User: The target is a Mn-dependent transcriptional regulator/ferrous iron transport protein A of the DtxR family from Thermoactinomycetaceae, possibly just one domain. The binder is an antibody Fv.

Target sequence: MSECRVGTKGRIKNVQLKESYRNRVMDLGLTPGTEIEVVRKALLGDPIVIRFRGYQMGFRRSDVKGIQIETGN

Starting design: VH: QVQLQESGPGLVKPSETLSLTCAVSGHSISKDDNLGWIRQPPGRGLEWIGSILYDGRAFTNPSLKSRATISVDTSKNQFSLKLNSVTAADTAVYYCARRMSYEGGKLYWGQGTLVTVSS VL: DIQLTQSPSFLSASVGDRVTIICRASQGFYIILAWYQQKPGKAPKLLIYATDSLESGVPSRFSGSGSGTEFTLTISSLQPEDFATYYCQQLQMPPYTFGQGTKVEIK

In silico complex, binder last:
């Protein structure tokens, strides 16, 4: 996921983040099957901002490695 | 241009319910909207009251959780705040707000409406 | 919940001064941050969004920076019209909390 370009859309396949982080973002709906979109990347590619279920959240590249997506849906 | 306009009574009696509506124009409320309420007591700082999504999932500030209810009516292109059991401490300018997911996640503000809680 | 603390709460400065206001977050995960200017009797005006992006129509003397839990708003050369109260707000996750504000007075 960290290599996705702005405008990439996909569905969450798996979420492997730190427990405190994971629990909070999963409560907001960042869960398997949820549609997401990459809406912004900083000039250096860190952080990556994603949109899901009406939220926008920023992630460091190291954090977003634990988020796997399926594209094409 | 998207515009937000608060409406509702400017005076509310203690122990009653404060009720405000935000009309959204220039944009239809959609699944990508995060809609919220902010208040500011006179001479004091800004306080986030809570927010709601298109599908009715809401999050309120824990300090107000038991008293605040936020709702959305997509058929009227409006969303609302109810704050029950008000006291003088709830006197504030109330703003509605909308977060746009495609413009850097900016928060767009209504003009604000003063609500006074007084006998 | 993410709490934001601004420093200083009050600042007195002269026209032409460089002013720096700090916003510190209580948690260390990524923070999407905005800065606002508010003048008496007016709604807050957006200055900076997404930590360091200047809002359209805002003078270039305003800039934002920061990472981790510490963020700054800088006014490179204070002007008479910059007398106002400044707020930070985090937009990473609800509740989208504000700092307590920094009042800037011109000497």
């Amino acid at each position: 996921m960290s290599e996705c370009r702005v405008g990439t859309k996909g569905r969450i396949k798996n979420v492997q983040l730190k427990e405190s982080y994971r629990n909070r973002v999963m409560d907001l709906g960042l869960t398997p099957g949820t549609e997401i979109e990459v809406v912004r990347k900083a000039l250096l590619g860190d952080p990556i901002v994603i949109r899901f279920r009406g939220y926008q959240m920023g992630f460091r590249r190291s954090d977003v490695k634990g988020i796997q997506i399926e594209t094409g849906n | 241009q998207v515009q937000l306009q608060e409406s509702g009574p400017g005076l509310v009696k203690p122990s009653e319910t404060l009720s405000l509506t935000c009309a959204v124009s220039g944009h239809s409320i959609s699944k990508d909207d995060n809609l919220g309420w902010i208040r500011q007591p006179p001479g004091r700082g800004l306080e986030w009251i809570g927010s709601i999504l298109y599908d009715g999932r809401a999050f309120t500030n824990p300090s107000l959780k038991s008293r605040a209810t936020i709702s959305v009516d997509t058929s009227k292109n409006q969303f609302s705040l109810k704050l029950n059991s008000v006291t003088a401490a709830d006197t504030a300018v109330y703003y509605c707000a909308r977060r746009m997911s495609y413009e850097g996640g900016k928060l767009y503000w209504g003009q604000g409406t003063l609500v006074t809680v007084s006998s | 919940d993410i709490q934001l603390t601004q420093s200083p709460s009050f600042l007195s400065a002269s026209v032409g001064d460089r002013v720096t206001i700090i916003c510190r977050a209580s948690q260390g995960f990524y923070i999407i941050l905005a800065w606002y200017q508010q003048k008496p009797g007016k709604a807050p005006k957006l200055l900076i969004y997404a930590t360091d992006s200047l809002e359209s129509g805002v003078p270039s003397r305003f800039s934002g920076s920061g990472s981790g839990t510490e963020f700054t708003l800088t006014i490179s050369s204070l002007q008479p019209e910059d007398f106002a109260t400044y707020y930070c707000q985090q937009l990473q996750m609800p509740p989208y909390t504000f700092g307590q504000g920094t009042k800037v007075e011109i000497k």

How does this design sit on the target?

Model: The light chain covers target Tyr21, Arg24 and Leu28 and reaches the strand carrying target Met57 and Gly58. The heavy chain meets that strand at Tyr55 and Gln56, and forms salt bridges with target Arg51 and Arg53. Numbering is sequential along each chain. All structures and binding changes here are computed predictions, not experimental observations.

User: What does heavy D32Y/L53M with light F29R do?

Model: Heavy Asp32 forms the salt bridge with target Arg51, heavy Leu53 rests against target Gly54 and Tyr55, and light Phe29 lies against target Tyr21. The variant severely underperforms the starting design in silico. No reliable pose emerges. Trading an aromatic contact for a positive charge near target arginines may hurt, but the replacements cannot be separated.

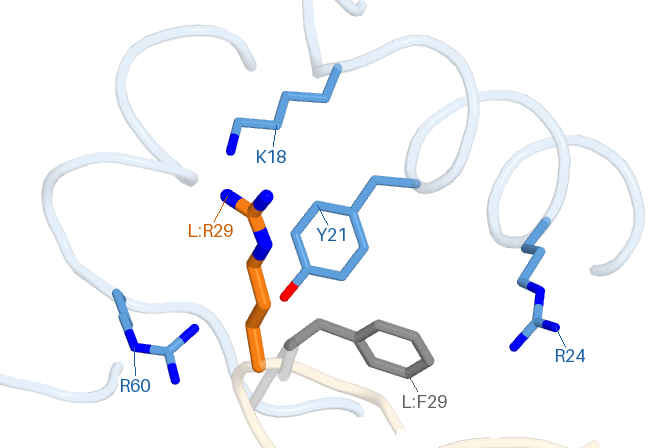
Light F29R, overlaid on the earlier pose near target Tyr21, Arg24 and Arg60, with the old side chain gray, the new one orange and target residues blue. Throughout, dashed lines are the polar contacts of just the one model drawn; the description keeps to bonds found in a majority of the models.

User: What about heavy F59K/L107F with light T51N?

Model: Heavy Phe59 sits against target Leu28 and Tyr55, while heavy Leu107 and light Thr51 have no lasting target contact. Predicted binding is improved, and this variant becomes the current lead. Heavy Lys59 only grazes the same pair, the other new residues stay out of steady contact, and heavy Arg57 loses a hydrogen bond to the target Leu28 backbone. These contacts do not explain the gain.

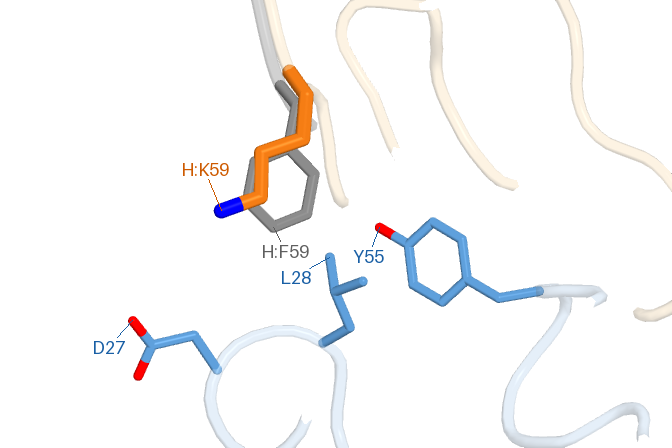
Heavy F59K beside target Asp27, Leu28 and Tyr55.

User: And light S53K?

Model: Light Ser53, in CDR-L2, hydrogen-bonds to target Arg40. The replacement is predicted to boost binding and joins the current lead. The lysine finds no steady partner, so the serine's bond appears dispensable, though the source of the benefit is unclear.

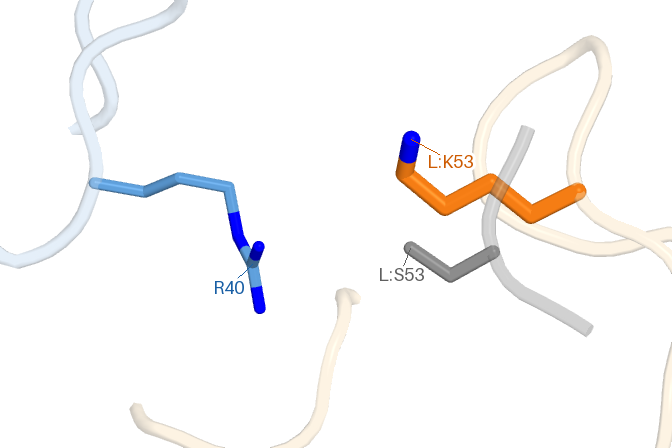
Light S53K beside target Arg40.

User: How does light Q92L fare?

Model: Light Gln92, in CDR-L3, lies against target Met57 and hydrogen-bonds to the target Gly58 backbone. The modelled interaction gets much weaker, and no dependable pose is found. Leucine could suit a methionine neighbour but has no side-chain group to bond with the backbone, so it probably removes a polar anchor.

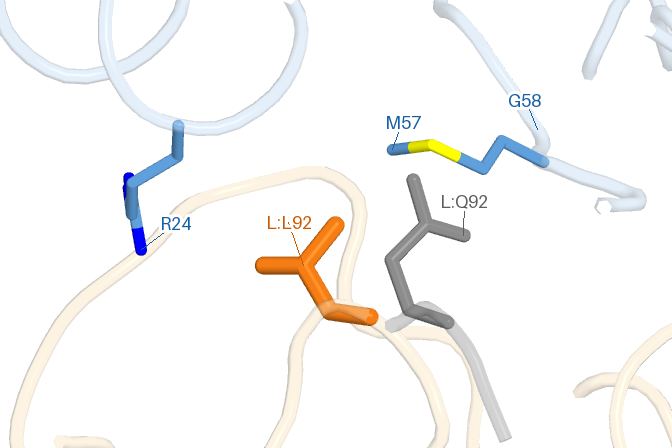
Light Q92L, overlaid on the earlier pose near target Arg24, Met57 and Gly58.

User: What happens with heavy G104E and light F29Y/P94E?

Model: Heavy Gly104 brushes target Arg40 and Gln56, light Phe29 meets target Tyr21, and light Pro94 rests on target Leu28 and Tyr55. Predicted binding is sharply reduced, leaving the pose uncertain. Putting a carboxylate against the proline's largely nonpolar partners is one plausible cost, although the other replacements may contribute.

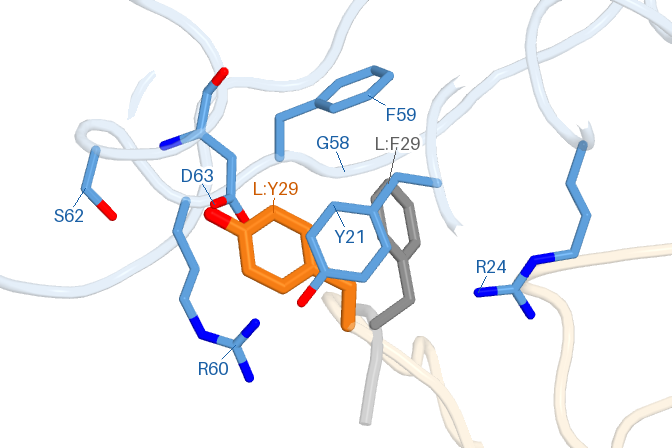
Light F29Y, overlaid on the earlier pose near target Tyr21, Arg24 and Arg60.

User: And light Y96D?

Model: Light Tyr96 makes only glancing contact with target Tyr55. This variant underperforms the current lead in silico. Light Asp96 has no persistent target contact, and a new salt bridge between light Asp1 and target Arg24 does not compensate. The ring may support the surrounding loops in a way that a short, charged side chain cannot.

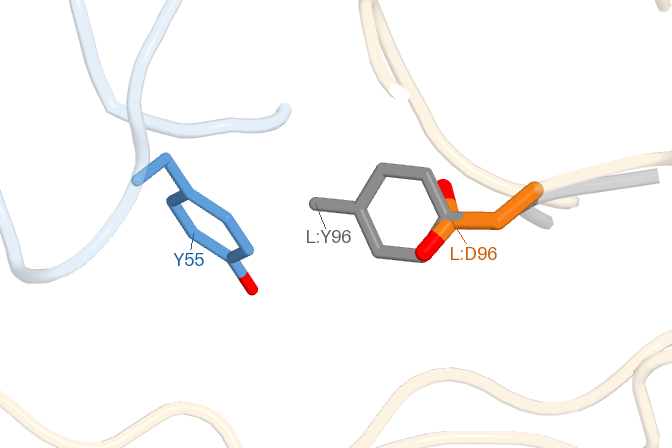
Light Y96D beside target Tyr55.

User: What does heavy D32Y/M100E do?

Model: Heavy Asp32, in CDR-H1, pairs with target Arg51, and heavy Met100, in CDR-H3, skims target Gln56. The modelled interaction gets stronger, so both replacements enter the current lead. Heavy Tyr32 now lies against target Arg51, and heavy Glu100 makes a backbone hydrogen bond with target Gln56. Heavy Lys59 gains a salt bridge to target Asp27, while heavy Arg57 loses a bond to the target Arg53 backbone. An aromatic face suits arginine's flat, charged group, and the added backbone bond may steady the loop, but neither replacement can take sole credit.

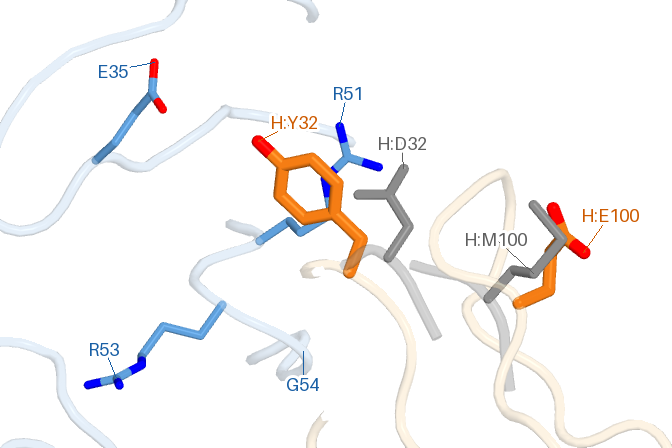
Heavy D32Y/M100E with target Glu35, Arg51, Arg53 and Gly54.

User: How about heavy N34S with light Q27W/M93R?

Model: Heavy Asn34 lightly contacts target Gly54 and Tyr55. Light Gln27 hydrogen-bonds to target Arg24, and light Met93 lies along that same arginine. The combination is predicted to diminish binding greatly and yields no trustworthy pose. Losing the glutamine's bond while placing a positive charge beside target Arg24 is a possible cause.

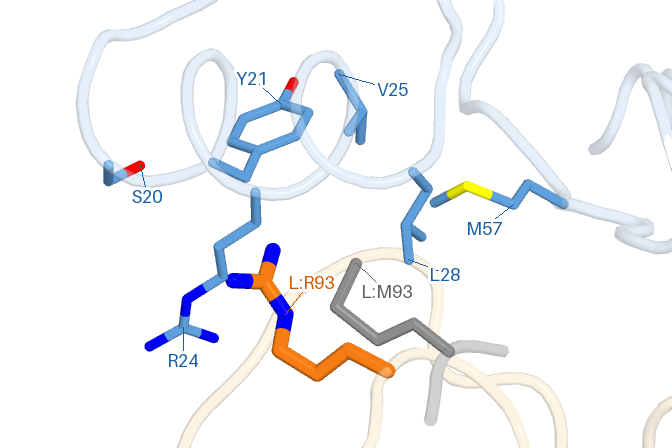
Light M93R, overlaid on the earlier pose near target Tyr21, Arg24, Leu28 and Met57.

User: And heavy Y32D with light Y30F?

Model: Heavy Tyr32 rests against target Arg51, and light Tyr30 against target Asp46, Pro47 and Gly58. Predicted binding is reduced. Heavy Asp32 regains its salt bridge, but heavy Ser101 exchanges its packing and side-chain bond with target Arg51 for a backbone bond. Light Phe30 touches target Arg60 instead of Asp46, and light Lys53 comes near the like-charged target Arg40. The salt bridge apparently cannot offset these shifts, and either replacement could be responsible.

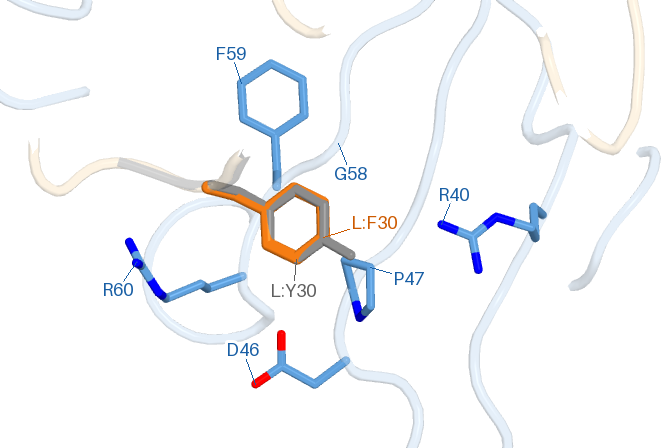
Light Y30F among target Asp46, Pro47, Gly58 and Arg60.

User: What about heavy S101N?

Model: Heavy Ser101 nestles against target Arg51, hydrogen-bonds to it, and makes a backbone bond with target Gln56. The modelled interaction gets weaker. Asparagine holds both partners through backbone bonds only. Light Gly28 loses its backbone bond to target Arg60 and light Lys53 approaches target Arg40, although light Met93 gains contact with target Met57. The longer amide probably fits this spot less well than a small hydroxyl.

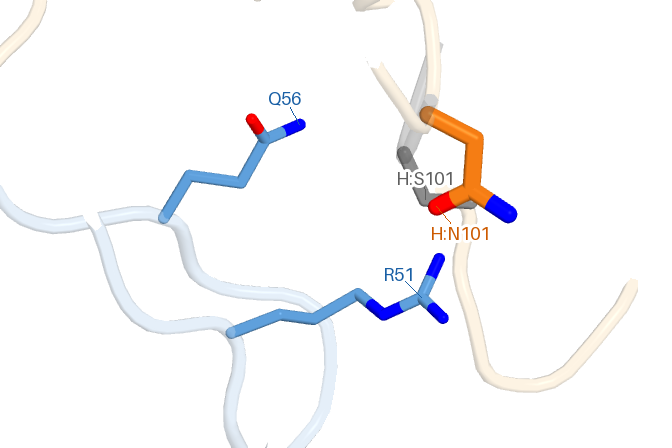
Heavy S101N beside target Arg51 and Gln56.

User: How does heavy L53I/E100M with light Q92E fare?

Model: Heavy Leu53 contacts target Gly54 and Tyr55, heavy Glu100 has its backbone bond with target Gln56, and light Gln92 engages target Met57 and Gly58. In silico, the variant underperforms by a wide margin. Heavy Ile53 adds contact with target Arg53, but heavy Met100 disengages and light Glu92 merely grazes target Met57. Hydrogen bonds from heavy Ser101, light Gln27 and light Gly28 to target Gln56, Arg24 and Arg60, respectively, also vanish. Like leucine, glutamate lacks glutamine's side-chain hydrogen-bond donor, which may explain part of the loss.

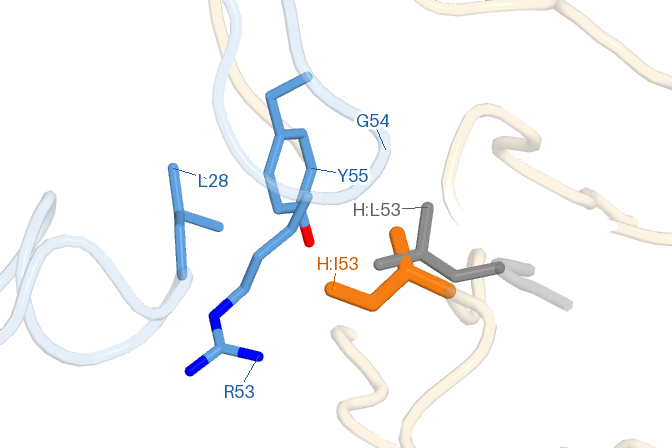
Heavy L53I with target Leu28, Arg53, Gly54 and Tyr55.

User: And heavy S101T?

Model: Heavy Ser101 again starts out bonded to target Arg51 and Gln56. Threonine is predicted to diminish binding. It keeps the packing and the backbone bond but loses the hydrogen bond to target Arg51, and light Gly28 again releases target Arg60. The extra methyl group may turn the hydroxyl away, consistent with a site too snug for asparagine as well.

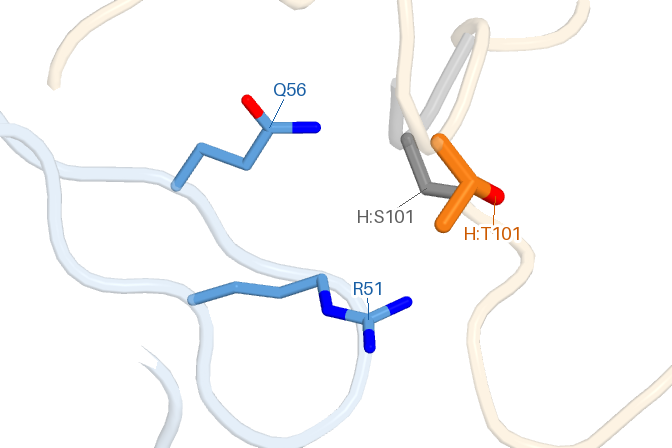
Heavy S101T beside target Arg51 and Gln56.

User: What does heavy D33G/N34T do?

Model: Both original CDR-H1 residues brush target Gly54, and heavy Asn34 also skims target Tyr55. Predicted binding is greatly reduced, with no reliable placement of the antibody. Such faint contacts do not explain the drop, but a flexible glycine and a branched threonine might reshape the loop.

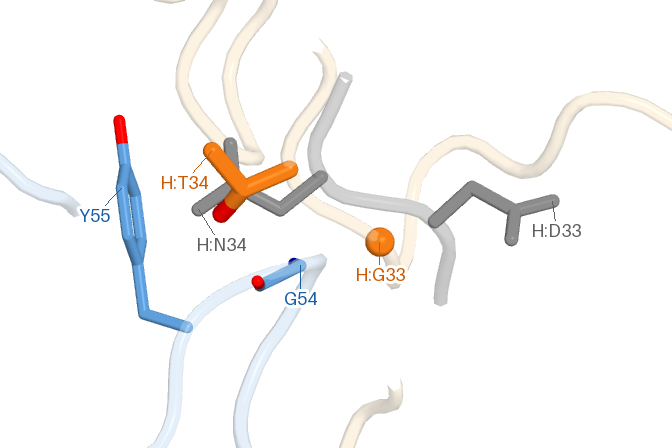
Heavy D33G/N34T, overlaid on the earlier pose near target Gly54 and Tyr55.

User: What about heavy Y102I with light Y96E?

Model: Heavy Tyr102 just reaches target Gln56, as light Tyr96 does target Tyr55. The modelled interaction gets far weaker, and the pose is unresolved. These rings may brace the binding loops. An acid at light position 96 is again associated with a loss, though its share here is unknown.

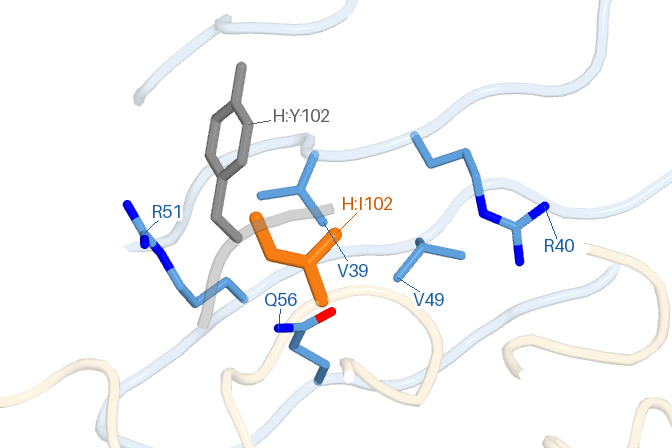
Heavy Y102I, overlaid on the earlier pose near target Arg40, Val49, Arg51 and Gln56.

User: And heavy R57H/G104S with light G28Q?

Model: Heavy Arg57 lies against the like-charged target Arg53, heavy Gly104 grazes target Gln56, and light Gly28 has a backbone bond with target Arg60. Predicted binding is essentially unchanged, so the current lead stays. Heavy His57 hydrogen-bonds to target Arg53 and also contacts target Leu28 and Tyr55, heavy Ser104 remains peripheral, and light Gln28 keeps the backbone bond. Heavy Glu103 gains a backbone bond to target Arg40, but heavy Glu100 and Ser101 lose their respective bonds to target Gln56 and Arg51. Gains and losses plausibly cancel.

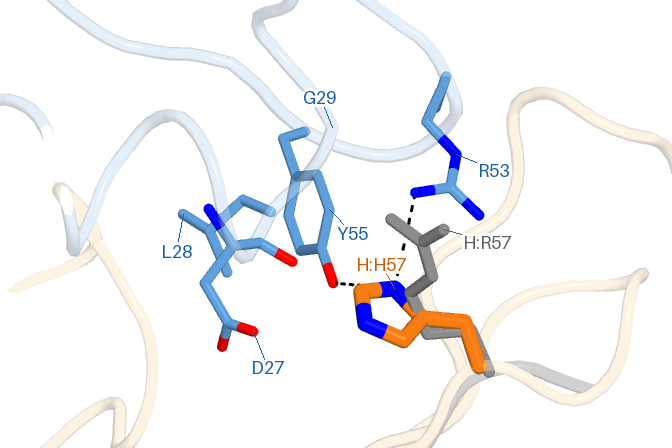
Heavy R57H among target Asp27, Leu28, Arg53 and Tyr55.

User: Which design comes out best, and what does this target want from a binder?

Model: The best carries heavy D32Y/F59K/M100E/L107F and light T51N/S53K. It far outperforms the starting design in silico, and its interface is confidently predicted.

Final design: VH: QVQLQESGPGLVKPSETLSLTCAVSGHSISKYDNLGWIRQPPGRGLEWIGSILYDGRAKTNPSLKSRATISVDTSKNQFSLKLNSVTAADTAVYYCARRESYEGGKFYWGQGTLVTVSS VL: DIQLTQSPSFLSASVGDRVTIICRASQGFYIILAWYQQKPGKAPKLLIYANDKLESGVPSRFSGSGSGTEFTLTISSLQPEDFATYYCQQLQMPPYTFGQGTKVEIK

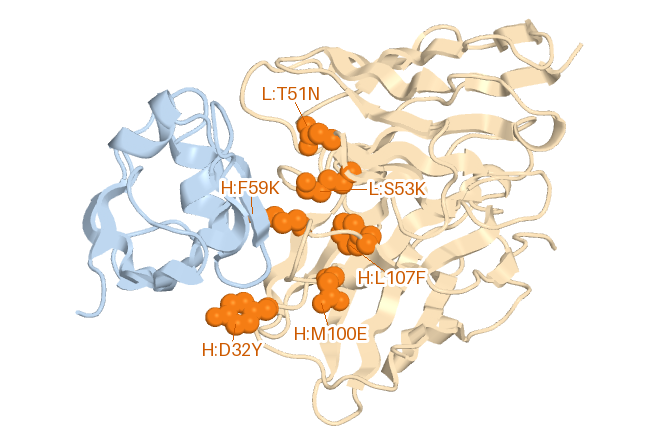
The whole final complex, with the target pale blue, the binder pale orange and side chains that differ from the start as orange spheres.

The predictions favor precise polar contacts around the target strand from Tyr55 to Gly58. Single replacements give the clearest evidence: glutamine at light 92 for target Met57 and Gly58, a small serine at heavy 101 for target Arg51 and Gln56, and tyrosine over aspartate at light 96. Lysine is favored over serine at light 53, for no evident reason.

Grouped replacements more tentatively support heavy Tyr32 against target Arg51 together with heavy Glu100, and heavy Lys59 near target Asp27. They also suggest keeping nonpolar or aromatic contacts at heavy Leu53 and light Phe29, Tyr30, Met93 and Pro94, along with light Gln27's bond to target Arg24.

The predictions argue against enlarging heavy Ser101, removing light Gln92's amide, or putting charges into the light chain's nonpolar contacts. They also favor caution with loop residues that scarcely reach the target, such as heavy Asp33, Asn34 and Tyr102, which may hold the contacting residues in place.